Student: The target is a TlpA family protein disulfide reductase from Aquimarina, and its site consists mainly of loops and neighboring helices. The design is a 63-residue minibinder.

Target: MKIKFLPYVLFLVTFLSNAQTNNTALKVGDEFPYFELETIDGHTVTSDDIRGKLVFFNLWFIHCKPCIDELPELNTLKDHYEDDVIFISATFENESDVKQFLLHTKFNFEYIATDAGPFLKNQIGNISYPKNFIIDYDGTIKAIKGGLPVKTVTTLDNKIVKKKSDYTYFARYLDDLINY

Starting binder: QGFYIPVLVDGKVYYSIYVEDPDNPEEIREVIEELKKEYEKTDNPDVKAALLAFIQELEQLLQ

In silico complex, binder last:
């Protein structure tokens, strides 16, 4: 039998898989990490469920004011793209707190995952919030964006005001990936 | 718009800090100094690693 190399291959594959998922900040071009998450509607959403699909993946928490302030525009984005893009959010907040919060706040994403602390620690790492990932059909990260940017504009009466960008800020990245 | 930096322990917020204006270098420097103070206060290696990662991220904003 000519299978003298199997022990080394099995050892290396197992060891490399664990090392790659625990060590580095995510960047554009990386594979989005494996997940298996419980959602507020009683489902489990996994990496396998989204295979071959375009994904918008949002990270938030209840006391994150800029996370909450962007939700109206994320809801609009989801309404425009729901036929082409899977919309997932995840938070470390527990299910009951999220359900209570959403009684008073609209968040229309298809999957709203809760209790995601282990995923956030072990697979995502240390990040600032909000954070939005745009994930291509092959599971590759194509964009990593914080919250909607605020632009300074001069009004017709020469006042200087800050204007928050709208959902089209994200839409342009989705449009670039939706070839059909 | 601003962003939050939460340091998590066991899926719960251990420490957090808000950055109101990421384009303001004086605020970024002040936040970095606060993270360094928290770094010195803790003996938890996971918290130290998180604070270091955030300090490095904020230092890149100053470039």
């Amino acid at each position: 039998m000519k299978i003298k190399f199997l022990p080394y291959v099995l050892f290396l594959v197992t060891f490399l898989s664990n090392a790659q998922t625990n060590n580095t900040a995510l960047k554009v071009g990386d594979e989005f990490p494996y997940f298996e998450l419980e959602t507020i509607d009683g489902h489990t959403v996994t990496s396998d469920d989204i295979r071959g699909k375009l994904v918008f993946f949002n990270l938030w928490f209840i006391h994150c004011k800029p996370c909450i302030d962007e939700l109206p525009e994320l809801n609009t984005l989801k309404d425009h793209y729901e036929d082409d893009v899977i919309f997932i959010s995840a938070t470390f907040e527990n299910e009951s707190d999220v359900k209570q919060f959403l009684l008073h706040t609209k968040f229309n994403f298809e999957y709203i995952a809760t209790d995601a602390g282990p995923f956030l620690k072990n697979q995502i790492g240390n990040i600032s919030y909000p954070k939005n990932f745009i994930i291509d059909y092959d599971g590759t990260i194509k964009a990593i964006k914080g919250g909607l940017p605020v632009k300074t504009v001069t009004t017709l009466d020469n006042k200087i005001v800050k204007k928050k960008s709208d959902y089209t800020y994200f839409a342009r990245y989705l449009d670039d990936l939706i070839n059909y | 718009q601003g962003f939050y930096i939460p340091v998590l322990v066991d899926g719960k917020v251990y420490y957090s800090i808000y950055v109101e204006d990421p384009d303001n270098p004086e605020e970024i420097r002040e936040v970095i100094e606060e993270l360094k103070k928290e770094y010195e206060k803790t003996d938890n290696p996971d918290v130290k690693a998180a604070l270091l990662a955030f300090i490095q991220e904020l230092e890149q904003l100053l470039q």

How do they meet?

Tutor: All structures and binding effects here are predictions, so experiments might disagree. On the binder's first strand, Y4 forms a backbone hydrogen bond with target Y129 and rests against target F61, C64 and P66. The binder's second helix lies along target K121, N126, I127 and S128. We compare each mutant with the parent, the best design so far.

Student: What does E57R do in the second helix?

Tutor: It ranks far lower. Binder E57 hydrogen-bonds to target S128, whereas the arginine mutant cannot be placed reliably. Arginine is longer, positive and unable to accept that bond, which may explain the loss.

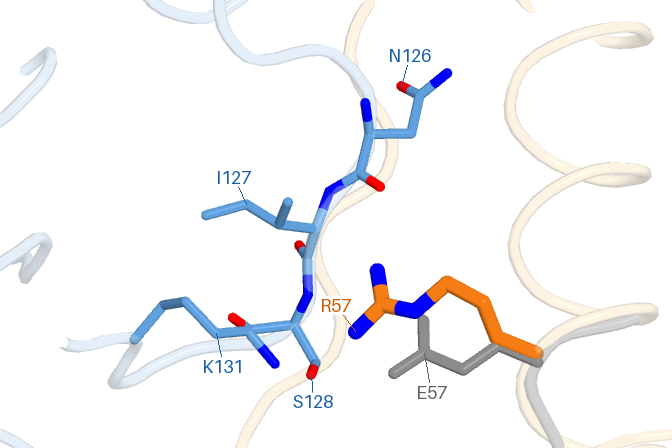
E57R overlaid on the parent's pose, with the old side chain gray, the new one orange, and target N126, I127, S128 and K131 blue. These views use one predicted model apiece and draw its polar contacts as dashes; the text counts only contacts that most of the models share.

Student: And I5F, on the first strand?

Tutor: That is a large predicted gain, and it becomes the parent. Isoleucine only grazes target S128, while phenylalanine lies against both I127 and S128, probably filling spare room. Binder P6 also picks up target F92, and binder L8 reaches target L120 and K121, although binder Y18 leaves target P66.

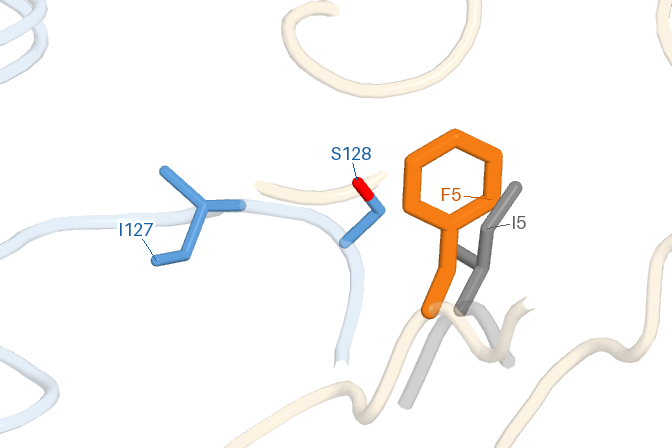
I5F beside target I127 and S128.

Student: What about F54H in the second helix?

Tutor: It is much less likely to bind, by the model. Binder F54 covers target N126 and I127, and with histidine no dependable pose emerges. The smaller, more polar ring presumably suits the greasy I127 poorly.

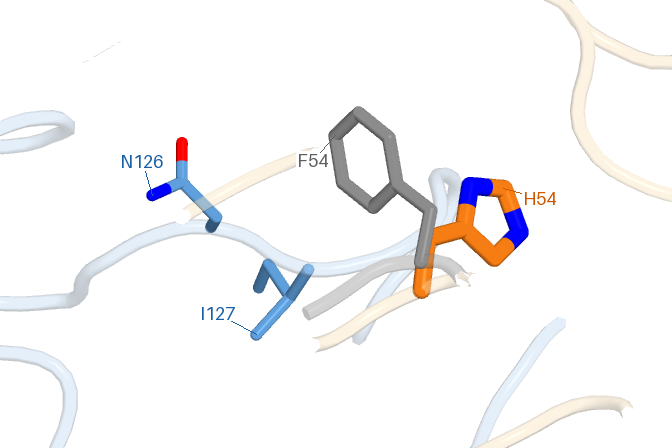
F54H overlaid on the parent's pose, near target N126 and I127.

Student: How does Y18W+A53P fare?

Tutor: It ranks far lower. On the second strand, W18 reaches target P66, which the parent's tyrosine does not steadily touch. Position 53 skims target N126 either way, but binder L8 loses its packing with target L120 and K121, as does binder D46 with K121. Proline may distort the second helix, though neither substitution is tested alone.

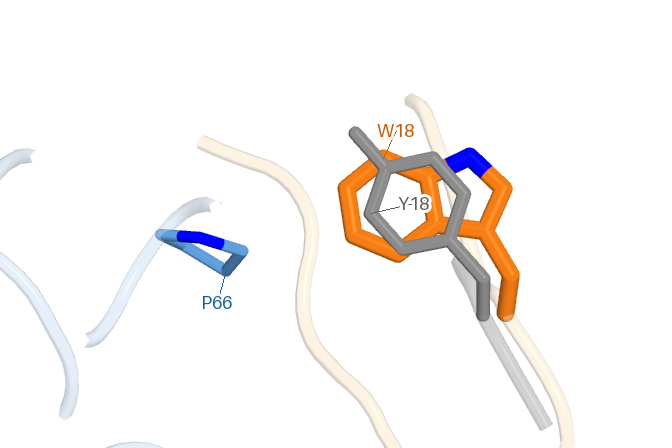
Y18W beside target P66.

Student: What happens with D46K, in that helix?

Tutor: The predicted loss is large. Binder D46 forms a salt bridge with target K121, while lysine finds no lasting partner, plausibly because like charges repel. The binder shifts: its L8 leaves target L120 and K121, and its Q1 trades target P66 for L148.

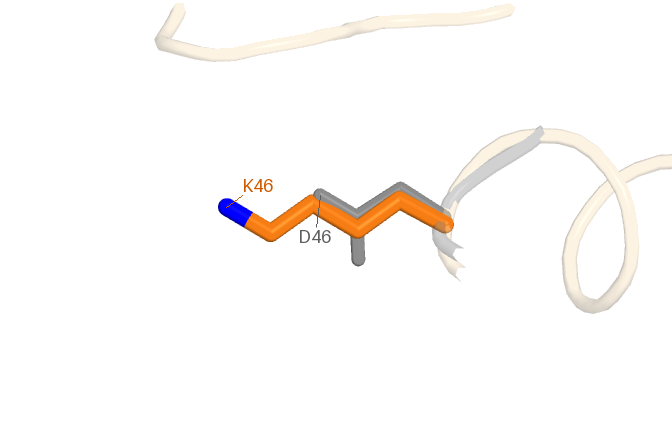
D46K, with the parent superimposed on the mutant's pose.

Student: And A49E, a turn farther along?

Tutor: It is predicted to improve binding and is carried forward. Alanine only brushes target N126, whereas glutamate forms a salt bridge with target K121. Extra negative charge seems to suit the surroundings of that lysine.

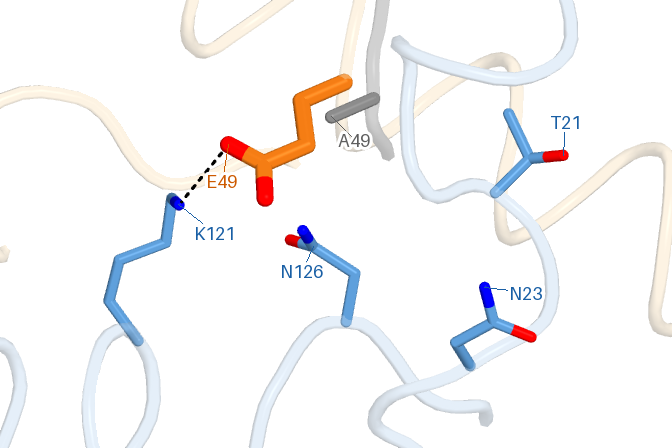
A49E with target T21, N23, K121 and N126.

Student: What comes of E49R+Q56K?

Tutor: This mutant ranks far lower. Arginine gives up the bridge to target K121 for a glancing touch on N126, and the pose moves. Farther along the helix, position 56 loses its faint contact with target T21. Added positive charge near K121 is a likely cause, but Q56K may contribute.

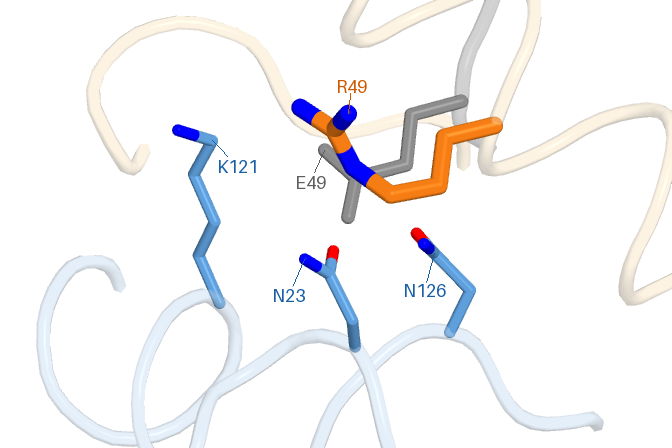
E49R with target N23, K121 and N126.

Student: How about F3H+E57S?

Tutor: The pair is predicted to impair binding greatly. On the first strand, histidine meets target S128 as phenylalanine does. Serine at 57, however, loses glutamate's hydrogen bonds to the backbone and side chain of S128, probably for lack of reach. Binder Q1 also leaves target P66, and binder F5 leaves target I127. Either substitution could share the blame.

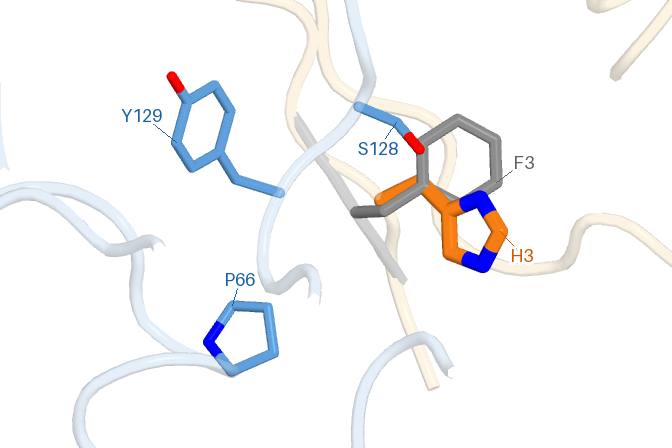
F3H with target P66, S128 and Y129.

Student: What does Y4F+F5H do on the first strand?

Tutor: It brings a large predicted loss. The binder adopts a different pose, in which position 4 loses target F61, C64, P66 and the backbone bond to Y129, and position 5 loses target I127 and S128. Phenylalanine could in principle make the same backbone bond, so the cause may be the missing hydroxyl, the more polar ring at 5, or both.

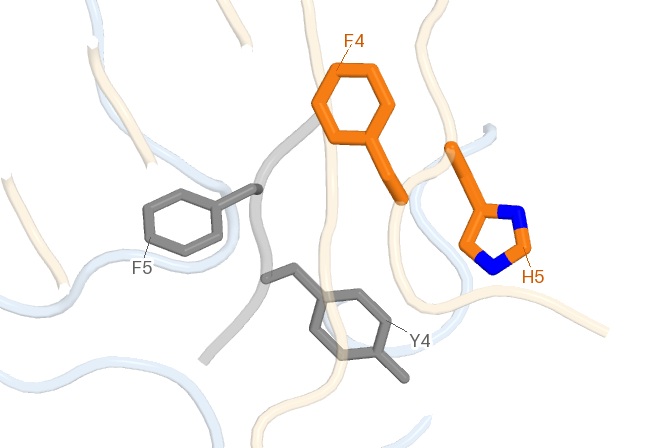
Y4F+F5H, with the parent superimposed on the mutant's pose.

Student: And E57L?

Tutor: It ranks lower. Leucine's side chain cannot hydrogen-bond to target S128 and merely grazes N126. The binder shifts, and its Q1 leaves target V150. Taken with arginine and serine, this suggests that position 57 needs both reach and a hydrogen-bond acceptor.

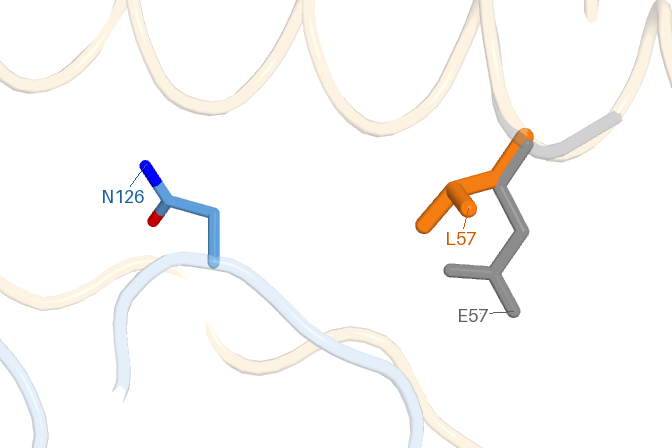
E57L near target N126, with the parent superimposed on the mutant's pose.

Student: What about E49K?

Tutor: By the model, it is less likely to bind. The salt bridge to target K121 gives way to a light touch on N126. Since this substitution comes alone, it gives cleaner support for preferring an acid to a base here.

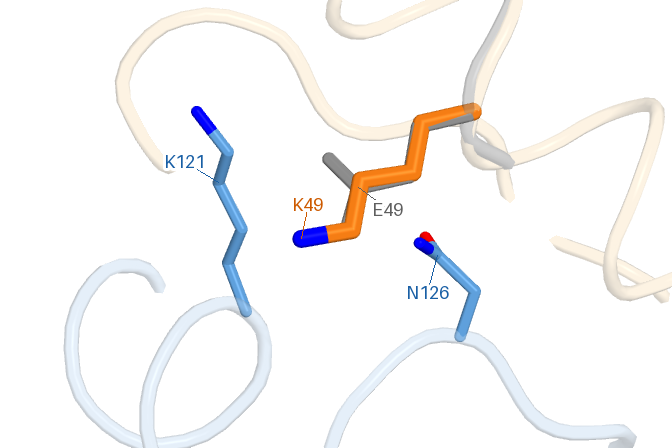
E49K beside target K121 and N126.

Student: How does L52A, also in the second helix, compare?

Tutor: It ranks about level, and the parent stays. Neither leucine nor alanine holds a contact with the target, so this bulk appears dispensable for the interface.

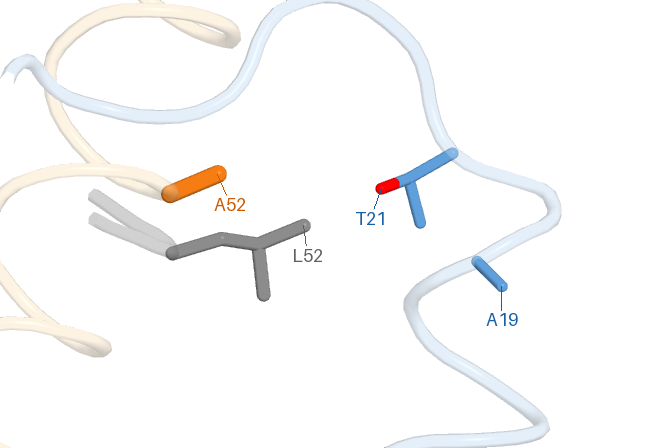
L52A with target A19 and T21.

Student: And L52S?

Tutor: Predicted binding is essentially unchanged. Serine likewise has no regular partner on the target. The pose shifts, with binder E49 gaining a hydrogen bond to target N23 and binder Q1 losing target V150. The parent keeps its leucine.

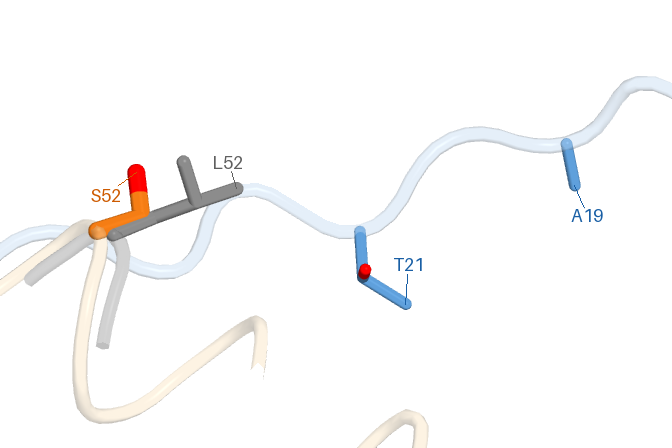
L52S with target A19 and T21.

Student: What follows from Q1S+E49D?

Tutor: There is no clear predicted gain or loss, so neither is kept. At the binder's tip, Q1 touches target P66 and V150 and hydrogen-bonds to D69, while serine, in a shifted pose, bonds to the backbone of target L148. The shorter aspartate at 49 loses the bridge to target K121 and just brushes N126. Perhaps negative charge nearby is enough, or serine's new bond offsets the loss.

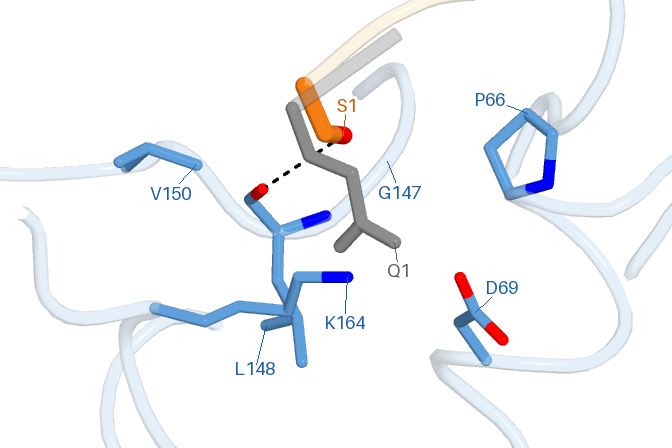
Q1S among target residues including P66, D69, L148 and V150.

Student: What does V13P+E46 look like, that is, V13P+D46E?

Tutor: It ranks higher and becomes the parent. On the second strand, proline sits against target F92 as valine does, and glutamate at 46 lies against target K121 as aspartate does. The pose shifts, but these unchanged partners do not explain the gain, and neither substitution can be credited alone.

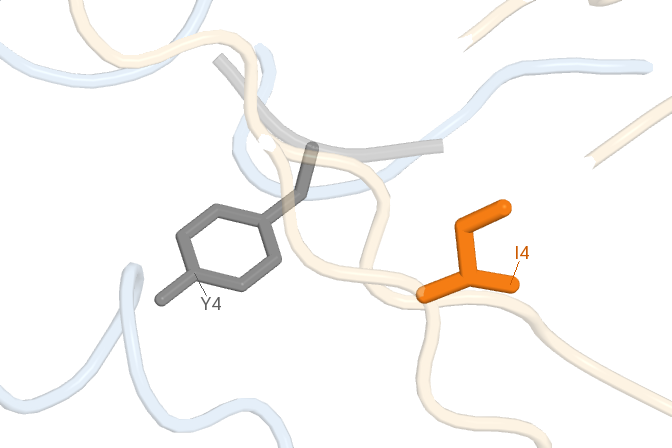
V13P beside target F92.

Student: Before going on, what about Y4I+A50L, made on the earlier parent with V13 and D46?

Tutor: It comes just before V13P+D46E and ranks far below that earlier parent. The binder sits differently, and isoleucine keeps none of tyrosine's contacts with target F61, C64, P66 or Y129. Position 50 meets target N126 with either side chain. Losing the ring or crowding the helix face could be responsible.

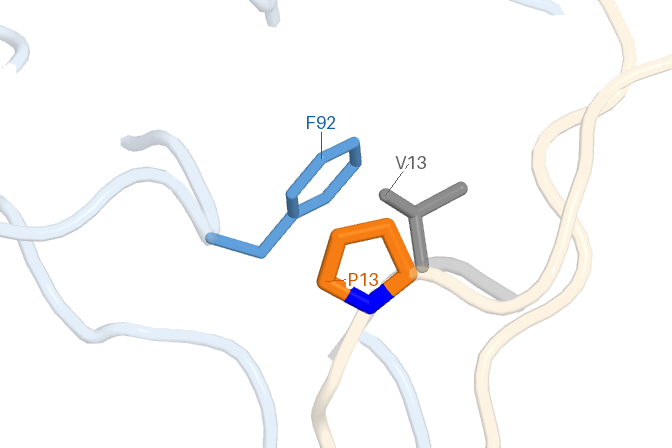
V13P beside target F92.

Student: How does L8E+A53Y fare?

Tutor: It is far less likely to bind, by the model. In the parent, first-strand L8 rests on target F92 and K121, and A53 skims target N126. The mutant has no reliable pose. A charge beside F92 may be costly, or tyrosine may be too bulky at 53.

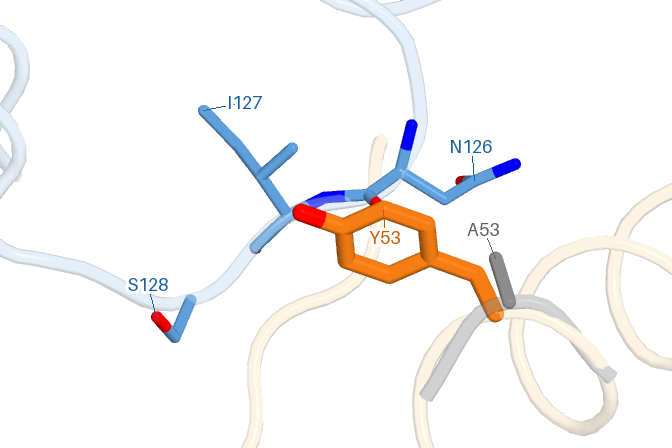
A53Y overlaid on the parent's pose, near target N126, I127 and S128.

Student: Which design is best overall?

Tutor: The one carrying I5F+V13P+D46E+A49E, which ranks far higher than the start and has a confidently predicted interface.

Final binder: QGFYFPVLVDGKPYYSIYVEDPDNPEEIREVIEELKKEYEKTDNPEVKEALLAFIQELEQLLQ

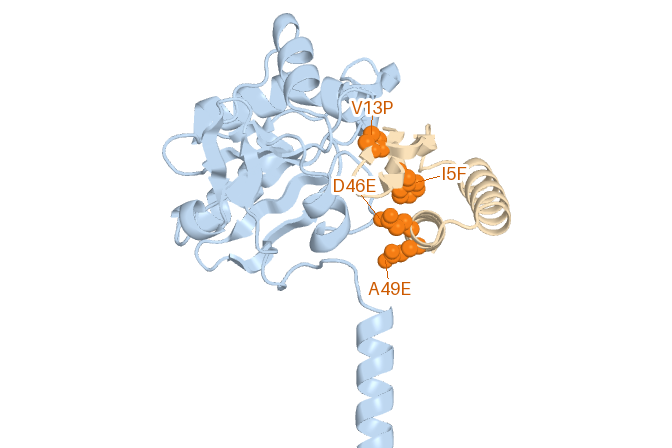
The final complex, with the target pale blue, the binder pale orange and side chains that differ from the start as orange spheres.

Student: What does this target want from a binder?

Tutor: The predictions favor a largely hydrophobic first strand: Y4 against target F61, C64 and P66 and paired with the backbone of Y129, phenylalanine at 5 over target I127 and S128, and P6 and L8 joining second-strand P13 around target F92. On the helix, they favor F54 against target N126 and I127, glutamate at 57 for target S128, and acids at 46 and 49 beside target K121. Binder position 52 tolerates small side chains. They disfavor positive charge at 46, 49 or 57, leucine at 57 and histidine at 54. Paired substitutions also caution, less certainly, against replacing Y4, charging position 8, or putting proline or tyrosine at 53.